# Fitting a minibinder to DNA polymerase III subunit delta

How does a small protein grip a surface where oily side chains sit right beside charged ones? Burying hydrocarbon is generally favorable, but taking water away from a charge is costly unless a partner replaces it. A mostly helical site on DNA polymerase III subunit delta from Paracoccaceae poses this problem, mixing leucine, valine and aromatic rings with arginine and aspartate.

The target sequence, which may be one domain of the protein: MRRPRLLIRAARFGLSDYSRKRDLKRVMRMSELPRPGAALRALMAEEMALDQARRAGEATYSVARHLELLIALLAEARLARKSMSASA

The starting minibinder, 94 residues long: QSPEETFKGYEEALKDALKAIKEAKFTSHDLQLIEAEVKGLAKKVGIFTPENAKNLIELIRQIRKELKPFLKSKAARELMKALEKAEKKLKKVA

In silico complex, binder last:
């Protein structure tokens, strides 16, 4: 099932102002910055869980958190793809 | 992405927001997403030409006018604040 178009558009706009070094530890609630691309699976899992909460209408769902995760996920996915291309 | 492509993206986003608000077809989540886009716009005012800034100001003023009936909503009040801040910054460029 697809994410809302407005949510994805907002995430793409936010990507241009996203700094991995500045933002990823805060987004993932971690003390250490993971290696480039290494956060992808964790971000995907957390984003999937949050999208399920959105679909279920849970009162604790936060669109701001969902947006934050999507921005980080898009950025990390780019890094993971670069790593895969370089290895192949 | 060129400054002109960035301007066109924000212009389109503001036009879509204006239409949704005029038609009263939006959720509080939609307003929060529009707020995020407006805040991003406000951080980038320095890349716009004076003409582009004037176009964005006009769209923002129209959105603010159409948003007024919904200000009982916290999401609408937060969006209004972001719109006002963005308009002030754009006026310095225009």
């Amino acid at each position: 099932m697809r994410r809302p178009r407005l949510l994805i558009r907002a995430a793409r706009f936010g990507l241009s102002d996203y700094s991995r070094k500045r933002d990823l530890k805060r987004v993932m609630r971690m003390s250490e910055l993971p290696r480039p691309g290494a956060a992808l699976r964790a971000l995907m899992a957390e984003e999937m869980a949050l999208d399920q909460a959105r679909r279920a209408g849970e009162a604790t769902y936060s669109v701001a958190r969902h947006l934050e995760l999507l921005i980080a996920l898009l950025a990390e996915a780019r890094l993971a793809r670069k790593s895969m291309s370089a290895s192949a | 992405q060129s400054p002109e492509e960035t301007f066109k993206g924000y212009e389109e986003a503001l036009k879509d927001a204006l239409k949704a608000i005029k038609e009263a077809k939006f959720t509080s989540h939609d307003l929060q997403l529009i707020e995020a886009e407006v805040k991003g716009l406000a951080k980038k005012v320095g890349i716009f030409t004076p003409e582009n800034a004037k176009n964005l100001i006009e769209l923002i003023r129209q959105i603010r006018k159409e948003l007024k009936p919904f200000l009982k909503s916290k999401a609408a009040r937060e969006l209004m604040k972001a719109l006002e801040k963005a308009e002030k910054k754009l006026k310095k460029v225009a």

Nothing here comes from an experiment: the structures and the effects on binding are all computed predictions.

At the start, the binder's first helix presents Tyr10, Ala13 and Asp16 to the target, and its second presents His29, Asp30, Gln32, Leu33, Glu37 and Lys44. Each mutant makes one swap in the working design, meaning the best binder so far, and is compared with it.

## 1. E37K

What happens when E37K reverses a charge on the binder's second helix?

Prediction: The mutant is predicted to bind worse, and the swap is dropped. Glu37 forms a salt bridge with target Arg9 and rests against target Ala10 and Phe13. With lysine, the binder has no reliable placement, plausibly because a positive charge now faces the arginine.

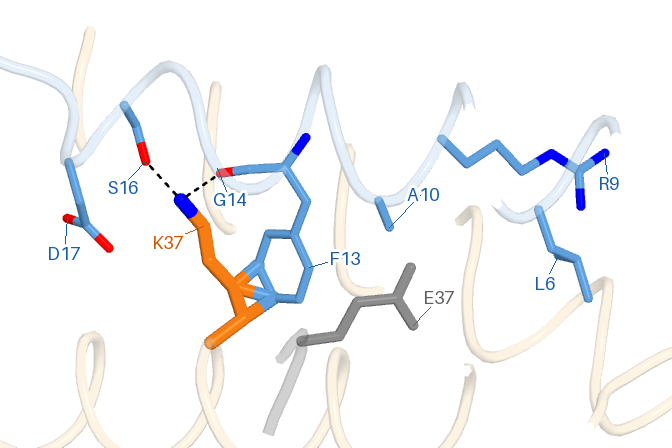
E37K, with the old side chain in gray, the new one in orange and target residues, including Arg9, Ala10 and Phe13, in blue. Each close-up shows one of several predicted models, with close polar atoms joined by dashes; the text goes by what most predictions agree on, which may be fewer bonds.

## 2. Q32M

How does Q32M, which trades an amide for a thioether on the second helix, fare?

Prediction: Worse binding is predicted, so glutamine stays. Gln32 lies against target Val63, a seemingly suitable neighbor for methionine, yet the mutant's position on the target is uncertain. The contacts do not explain why.

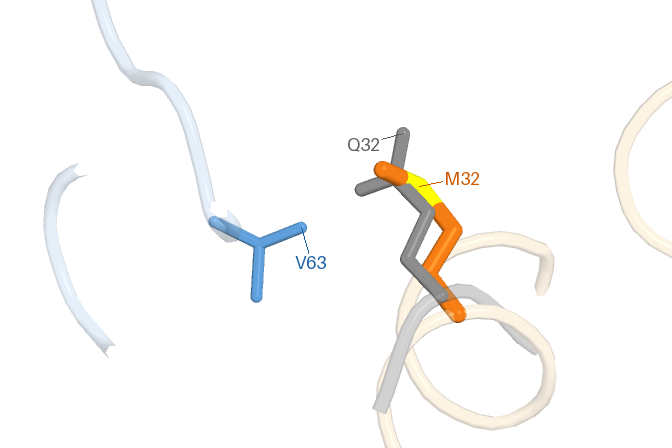
Q32M beside target Val63.

## 3. H29E

What does H29E do by placing an acid on the second helix?

Prediction: This mutant is predicted to bind far better and becomes the working design. His29 touches target Tyr61 and Val63. In this model Glu29 keeps only Val63, while binder Leu33 gains contact with target Leu67. The helix may seat more favorably, or a negative charge may suit this arginine-rich target, although Glu29 shows no salt bridge.

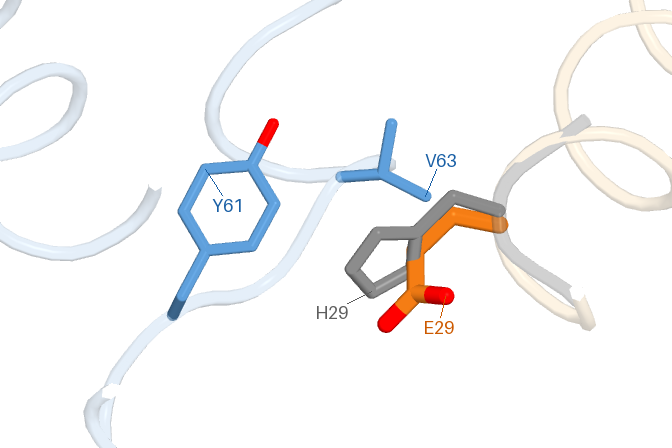
H29E with target Tyr61 and Val63.

## 4. G9V

What follows when G9V adds a branched side chain to the first helix?

Prediction: The binder is predicted to bind worse, and valine is not kept. Gly9 only grazes target Phe13, whereas Val9 presses against it. Binder Ile34 and Lys43 also gain contact with target Leu6 and Asp17, respectively. However, binder Glu37 loses a hydrogen bond to the backbone of target Ala10, and binder Lys44 trades its hydrogen bond with target Ser16 for simple contact. Valine's bulk may shift the helices at the expense of these polar interactions.

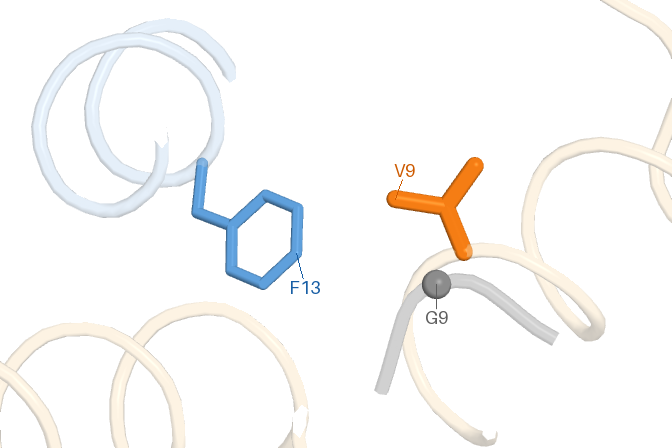
G9V next to target Phe13.

## 5. Y10F

What is the effect of Y10F, which removes a hydroxyl from the first helix?

Prediction: Predicted binding is far worse, so tyrosine remains. Binder Tyr10 leans on target Phe13, but the phenylalanine version yields no trustworthy arrangement of the complex. Tyr10 shows no hydrogen bond to the target, so the size of the loss is unexplained.

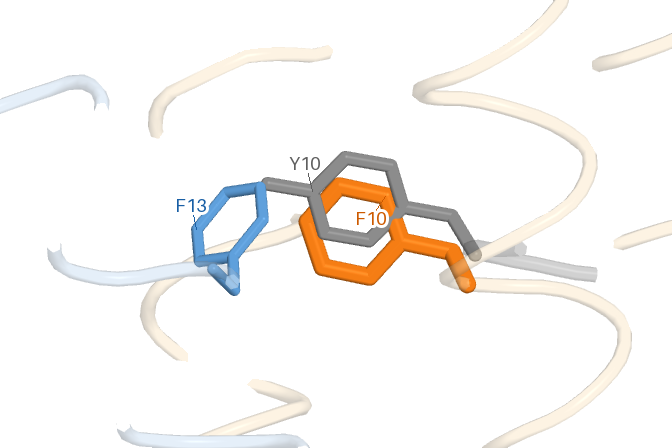
Y10F and target Phe13.

## 6. G9A

How does the first helix respond when G9A adds a methyl group?

Prediction: The mutant is predicted to bind better, and Ala9 joins Glu29 in the working design. Alanine turns glycine's glancing touch on target Phe13 into proper packing, and binder Lys43 gains a salt bridge with target Asp17. Alanine favors helices more than glycine or valine does, and it may be just large enough to reach the ring without crowding it.

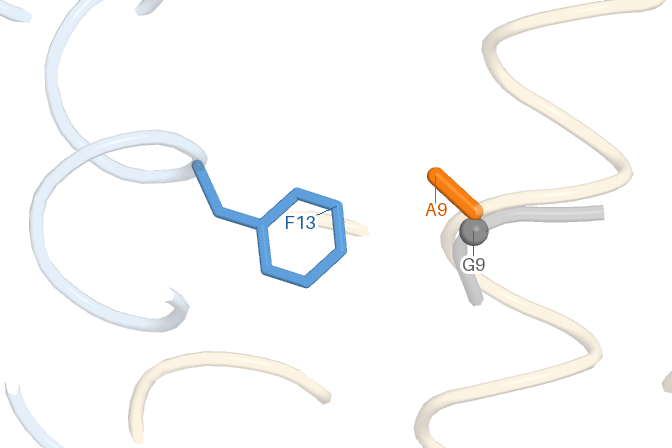
G9A alongside target Phe13.

## 7. A13F

What if A13F puts an aromatic ring one turn further along?

Prediction: Far worse binding is expected, and the swap is discarded. Binder Ala13 nestles against target Arg9 and Phe13. With phenylalanine there, no dependable binding position emerges, which suggests that the space cannot take a ring.

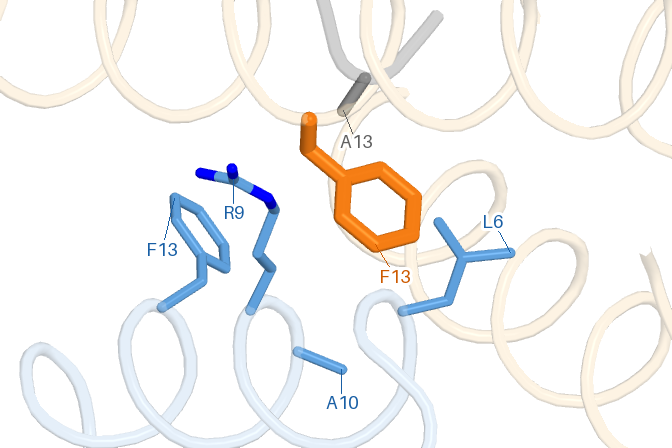
A13F among target Leu6, Arg9, Ala10 and Phe13.

## 8. Y10I

How does a branched aliphatic side chain compare with a ring in Y10I?

Prediction: The isoleucine mutant is predicted to bind worse and is set aside. Both side chains reach from the first helix to target Phe13. The difference may lie in their shape or in the binder's own fold, since the contact itself survives.

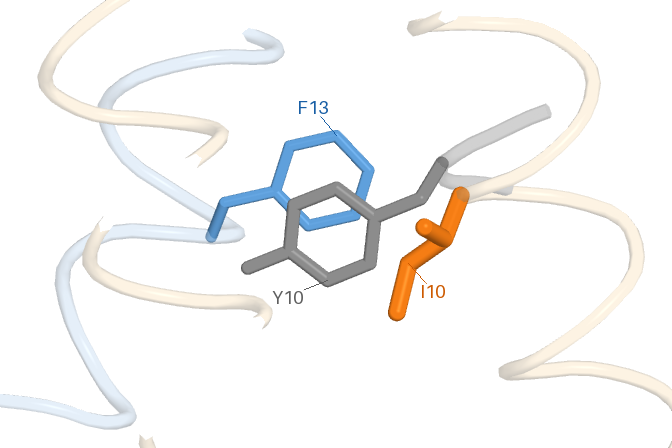
Y10I near target Phe13.

## 9. E37Y

What comes of E37Y, which exchanges a second-helix acid for an aromatic ring?

Prediction: It is predicted to bind far worse, so Glu37 stays. Tyr37 covers target Leu6, Arg9, Ala10 and Phe13, but gives up the salt bridge to Arg9 and the hydrogen bond to the Ala10 backbone. Binder Leu33 also loses target Leu67. Together with E37K, this suggests that the position needs its negative charge more than broad contact.

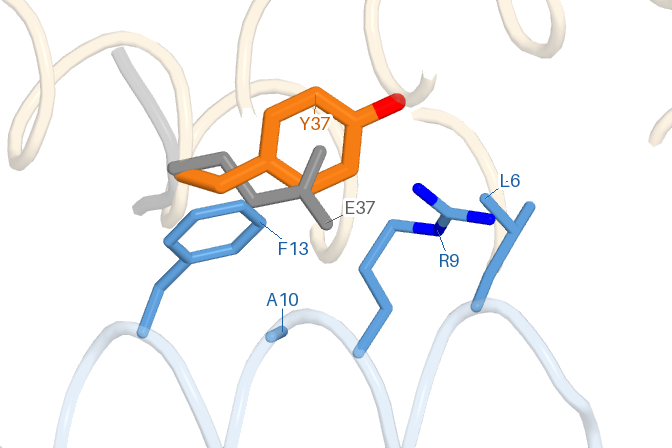
E37Y with target Leu6, Arg9, Ala10 and Phe13.

## 10. A13S

What changes when A13S adds a hydroxyl to a small first-helix residue?

Prediction: Binding is computed to be far worse, and alanine is retained. Serine still meets target Phe13 but loses alanine's contact with target Arg9. A hydroxyl may be costly to bury here. With A13F, this points to a snug spot suited to a small, nonpolar group.

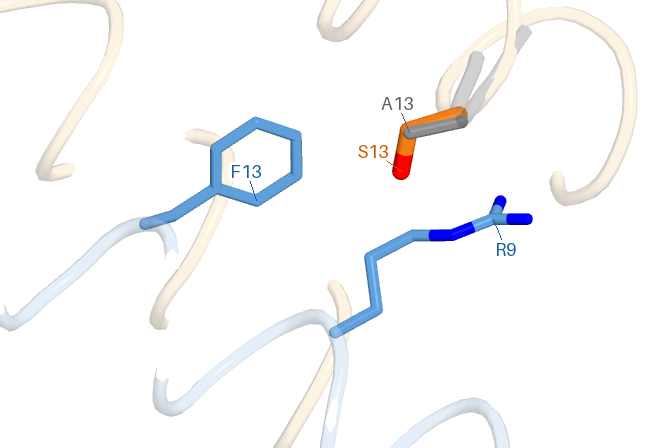
A13S beside target Arg9 and Phe13.

## 11. L33V

Where does L33V, a shortening of a hydrophobic side chain on the second helix, lead?

Prediction: The mutant is predicted to bind far worse and is not carried forward. Leu33 spans target Leu6, Leu7, Ala10, Val63 and Leu67, and with valine the complex cannot be modelled with confidence. Valine probably lacks the reach to fill this hydrophobic patch, and it is also less comfortable in a helix.

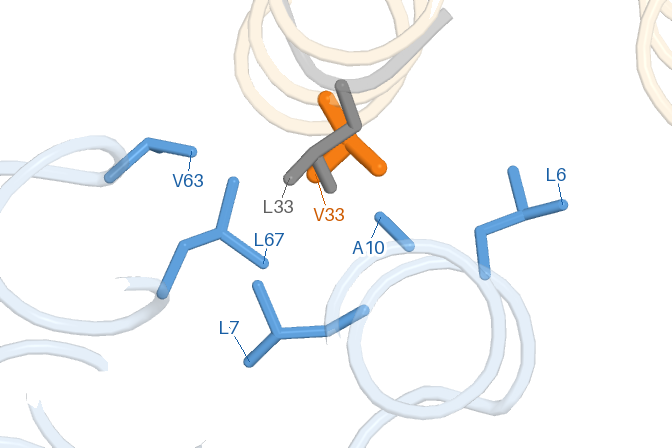
L33V amid target Leu6, Leu7, Ala10, Val63 and Leu67.

## 12. G40F

What happens when G40F replaces a second-helix glycine with a large ring?

Prediction: Better binding is predicted, and the working design now carries Phe40 along with Ala9 and Glu29. Gly40 has no consistent contact with the target, whereas Phe40 reaches target Phe13, Gly14 and Ile71. Binder Leu33 loses its touch on target Ala10. The gain could come from covering more surface, from steadying the helix by removing glycine, or from both.

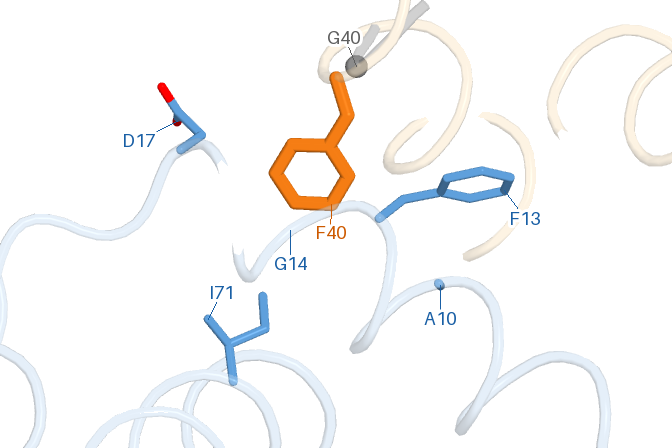
G40F with target residues including Phe13, Gly14 and Ile71.

## 13. Y10N

How does the first helix take Y10N, a change from a ring to a short amide?

Prediction: This mutant is predicted to bind about as well, and the working design keeps tyrosine. Asn10 hardly reaches target Phe13, on which Tyr10 rests, while binder Lys44 gains a hydrogen bond to target Ser16. The tolerance is surprising after Y10F and Y10I. Binder Phe40, absent from those mutants, may now cover target Phe13 well enough to compensate, but no mutant isolates that idea.

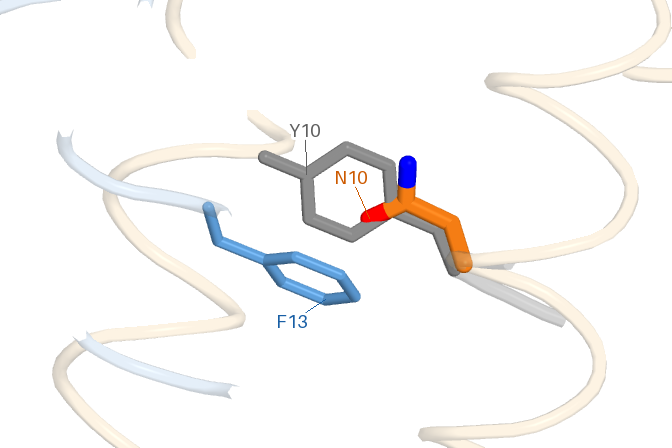
Y10N next to target Phe13.

## 14. Q32V

What does Q32V do by making a second-helix position compact and nonpolar?

Prediction: Predicted binding is about the same, so Gln32 remains. Valine sits against target Val63 just as glutamine does, and the oilier contact brings no evident reward.

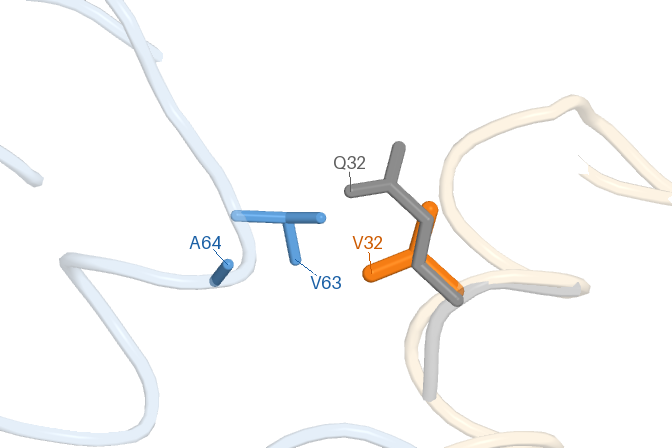
Q32V with target Val63 and Ala64.

## 15. K44N

What if K44N replaces a long, positive second-helix side chain with a short, neutral one?

Prediction: The mutant is expected to bind much as before and is not adopted. Lysine and asparagine both merely brush target Ser16. Binder Phe40 picks up contact with target Asp17, to no clear benefit.

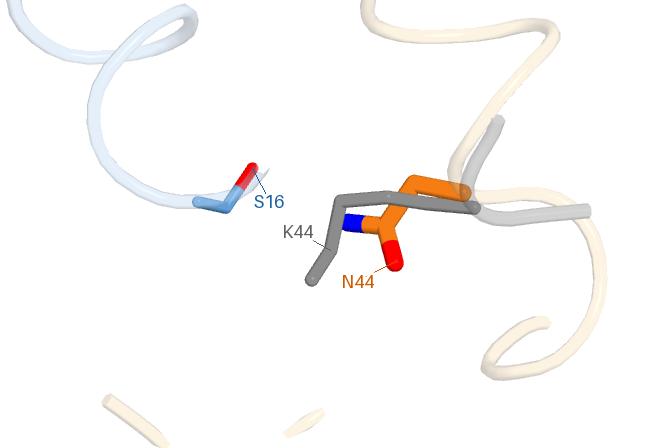
K44N near target Ser16.

## 16. K44L

How does a hydrophobic residue fare at the same position in K44L?

Prediction: Little change in binding is predicted, and Lys44 stays. Leucine makes fuller contact with target Ser16 than lysine does, but a small polar serine probably offers it little hydrophobic surface.

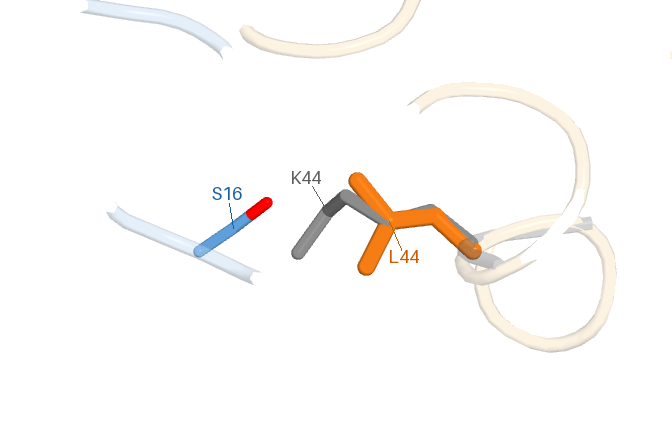
K44L beside target Ser16.

## 17. Q32E

What follows when Q32E turns a second-helix amide into an acid?

Prediction: The two designs are predicted to bind about equally, so the working design stands. Glutamate preserves the contact with target Val63. Position 32 thus accepts both valine and glutamate here, which leaves methionine's loss in the starting design unexplained.

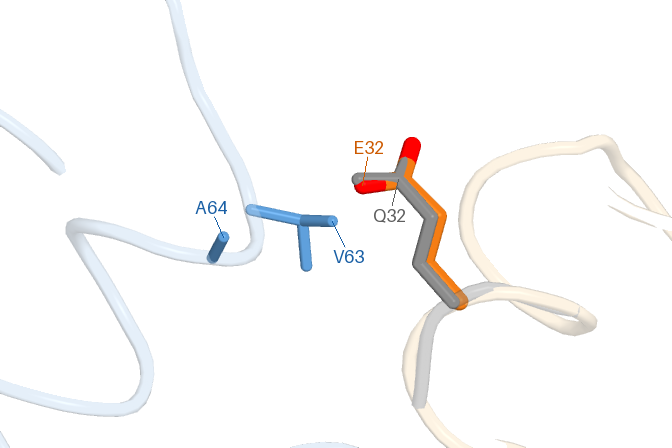
Q32E alongside target Val63 and Ala64.

## 18. E12R

What is the effect of E12R, a charge reversal on the first helix?

Prediction: Modelled binding is essentially unchanged, and Glu12 is kept. Glu12 forms a salt bridge with target Arg5, while Arg12 finds no lasting partner on the target. This bridge appears dispensable, perhaps because water competes for both charges and the new arginine can turn away.

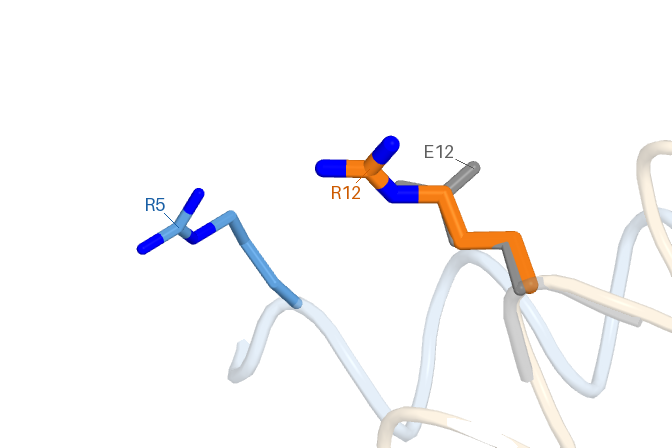
E12R and target Arg5.

## 19. F40N

How does F40N, which puts a small amide in place of a second-helix ring, compare?

Prediction: The mutant is predicted to bind about as well, and Phe40 stays. Asn40 keeps contact with target Phe13 but not Gly14 or Ile71, and binder Leu33 regains target Ala10. The benefit of G40F may therefore owe more to replacing glycine with a side chain that reaches target Phe13 than to the ring itself.

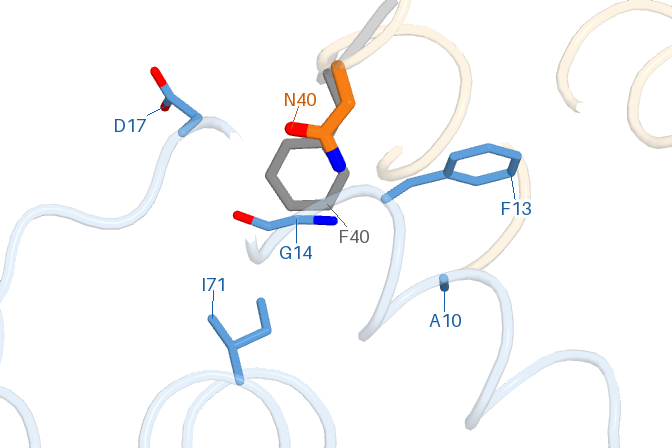
F40N with target residues including Ala10, Phe13, Gly14 and Ile71.

## The final design

The best design overall combines H29E, G9A and G40F. It is predicted to bind far better than the starting binder, and its interface is modelled with confidence.

Its sequence: QSPEETFKAYEEALKDALKAIKEAKFTSEDLQLIEAEVKFLAKKVGIFTPENAKNLIELIRQIRKELKPFLKSKAARELMKALEKAEKKLKKVA

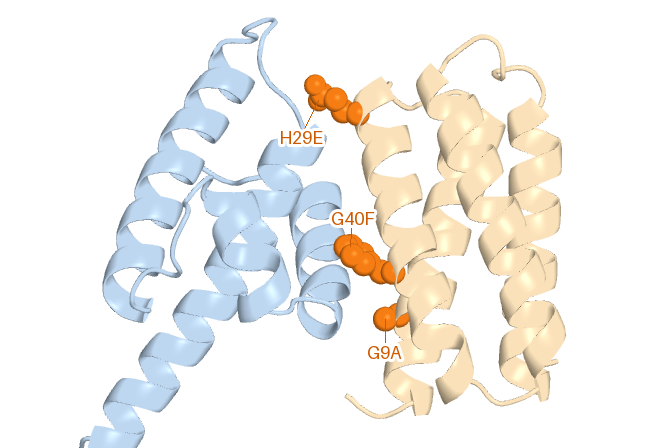
The whole final complex, with the target in pale blue, the binder in pale orange and the side chains from G9A, H29E and G40F as orange spheres.

## What this target wants

On the binder's second helix, the predictions favor a hydrophobic anchor next to an acid. Leu33 fills the patch formed by target Leu6, Leu7, Val63 and Leu67, while Glu37 pairs with target Arg9, as does the untested Asp16 of the first helix. Glutamate is strongly preferred to histidine at binder position 29, where it touches target Tyr61 and Val63 in the final model.

Around target Phe13, the predictions favor alanine at binder positions 9 and 13, and a side chain that reaches the ring from position 40, where phenylalanine and asparagine serve about equally. Tyrosine is a sound choice at binder position 10, though asparagine matches it in a design carrying Phe40. Binder positions 12, 32 and 44 look more permissive.

The swaps that the predictions disfavor most are shortening Leu33, adding bulk or a hydroxyl to Ala13, replacing Glu37 with tyrosine and, in the background tested, replacing Tyr10 with phenylalanine. They also argue against lysine at binder position 37, valine at 9, isoleucine at 10 and methionine at 32. Above all, they favor keeping the hydrophobic anchor and its neighboring acid in place over gaining extra contact at their expense.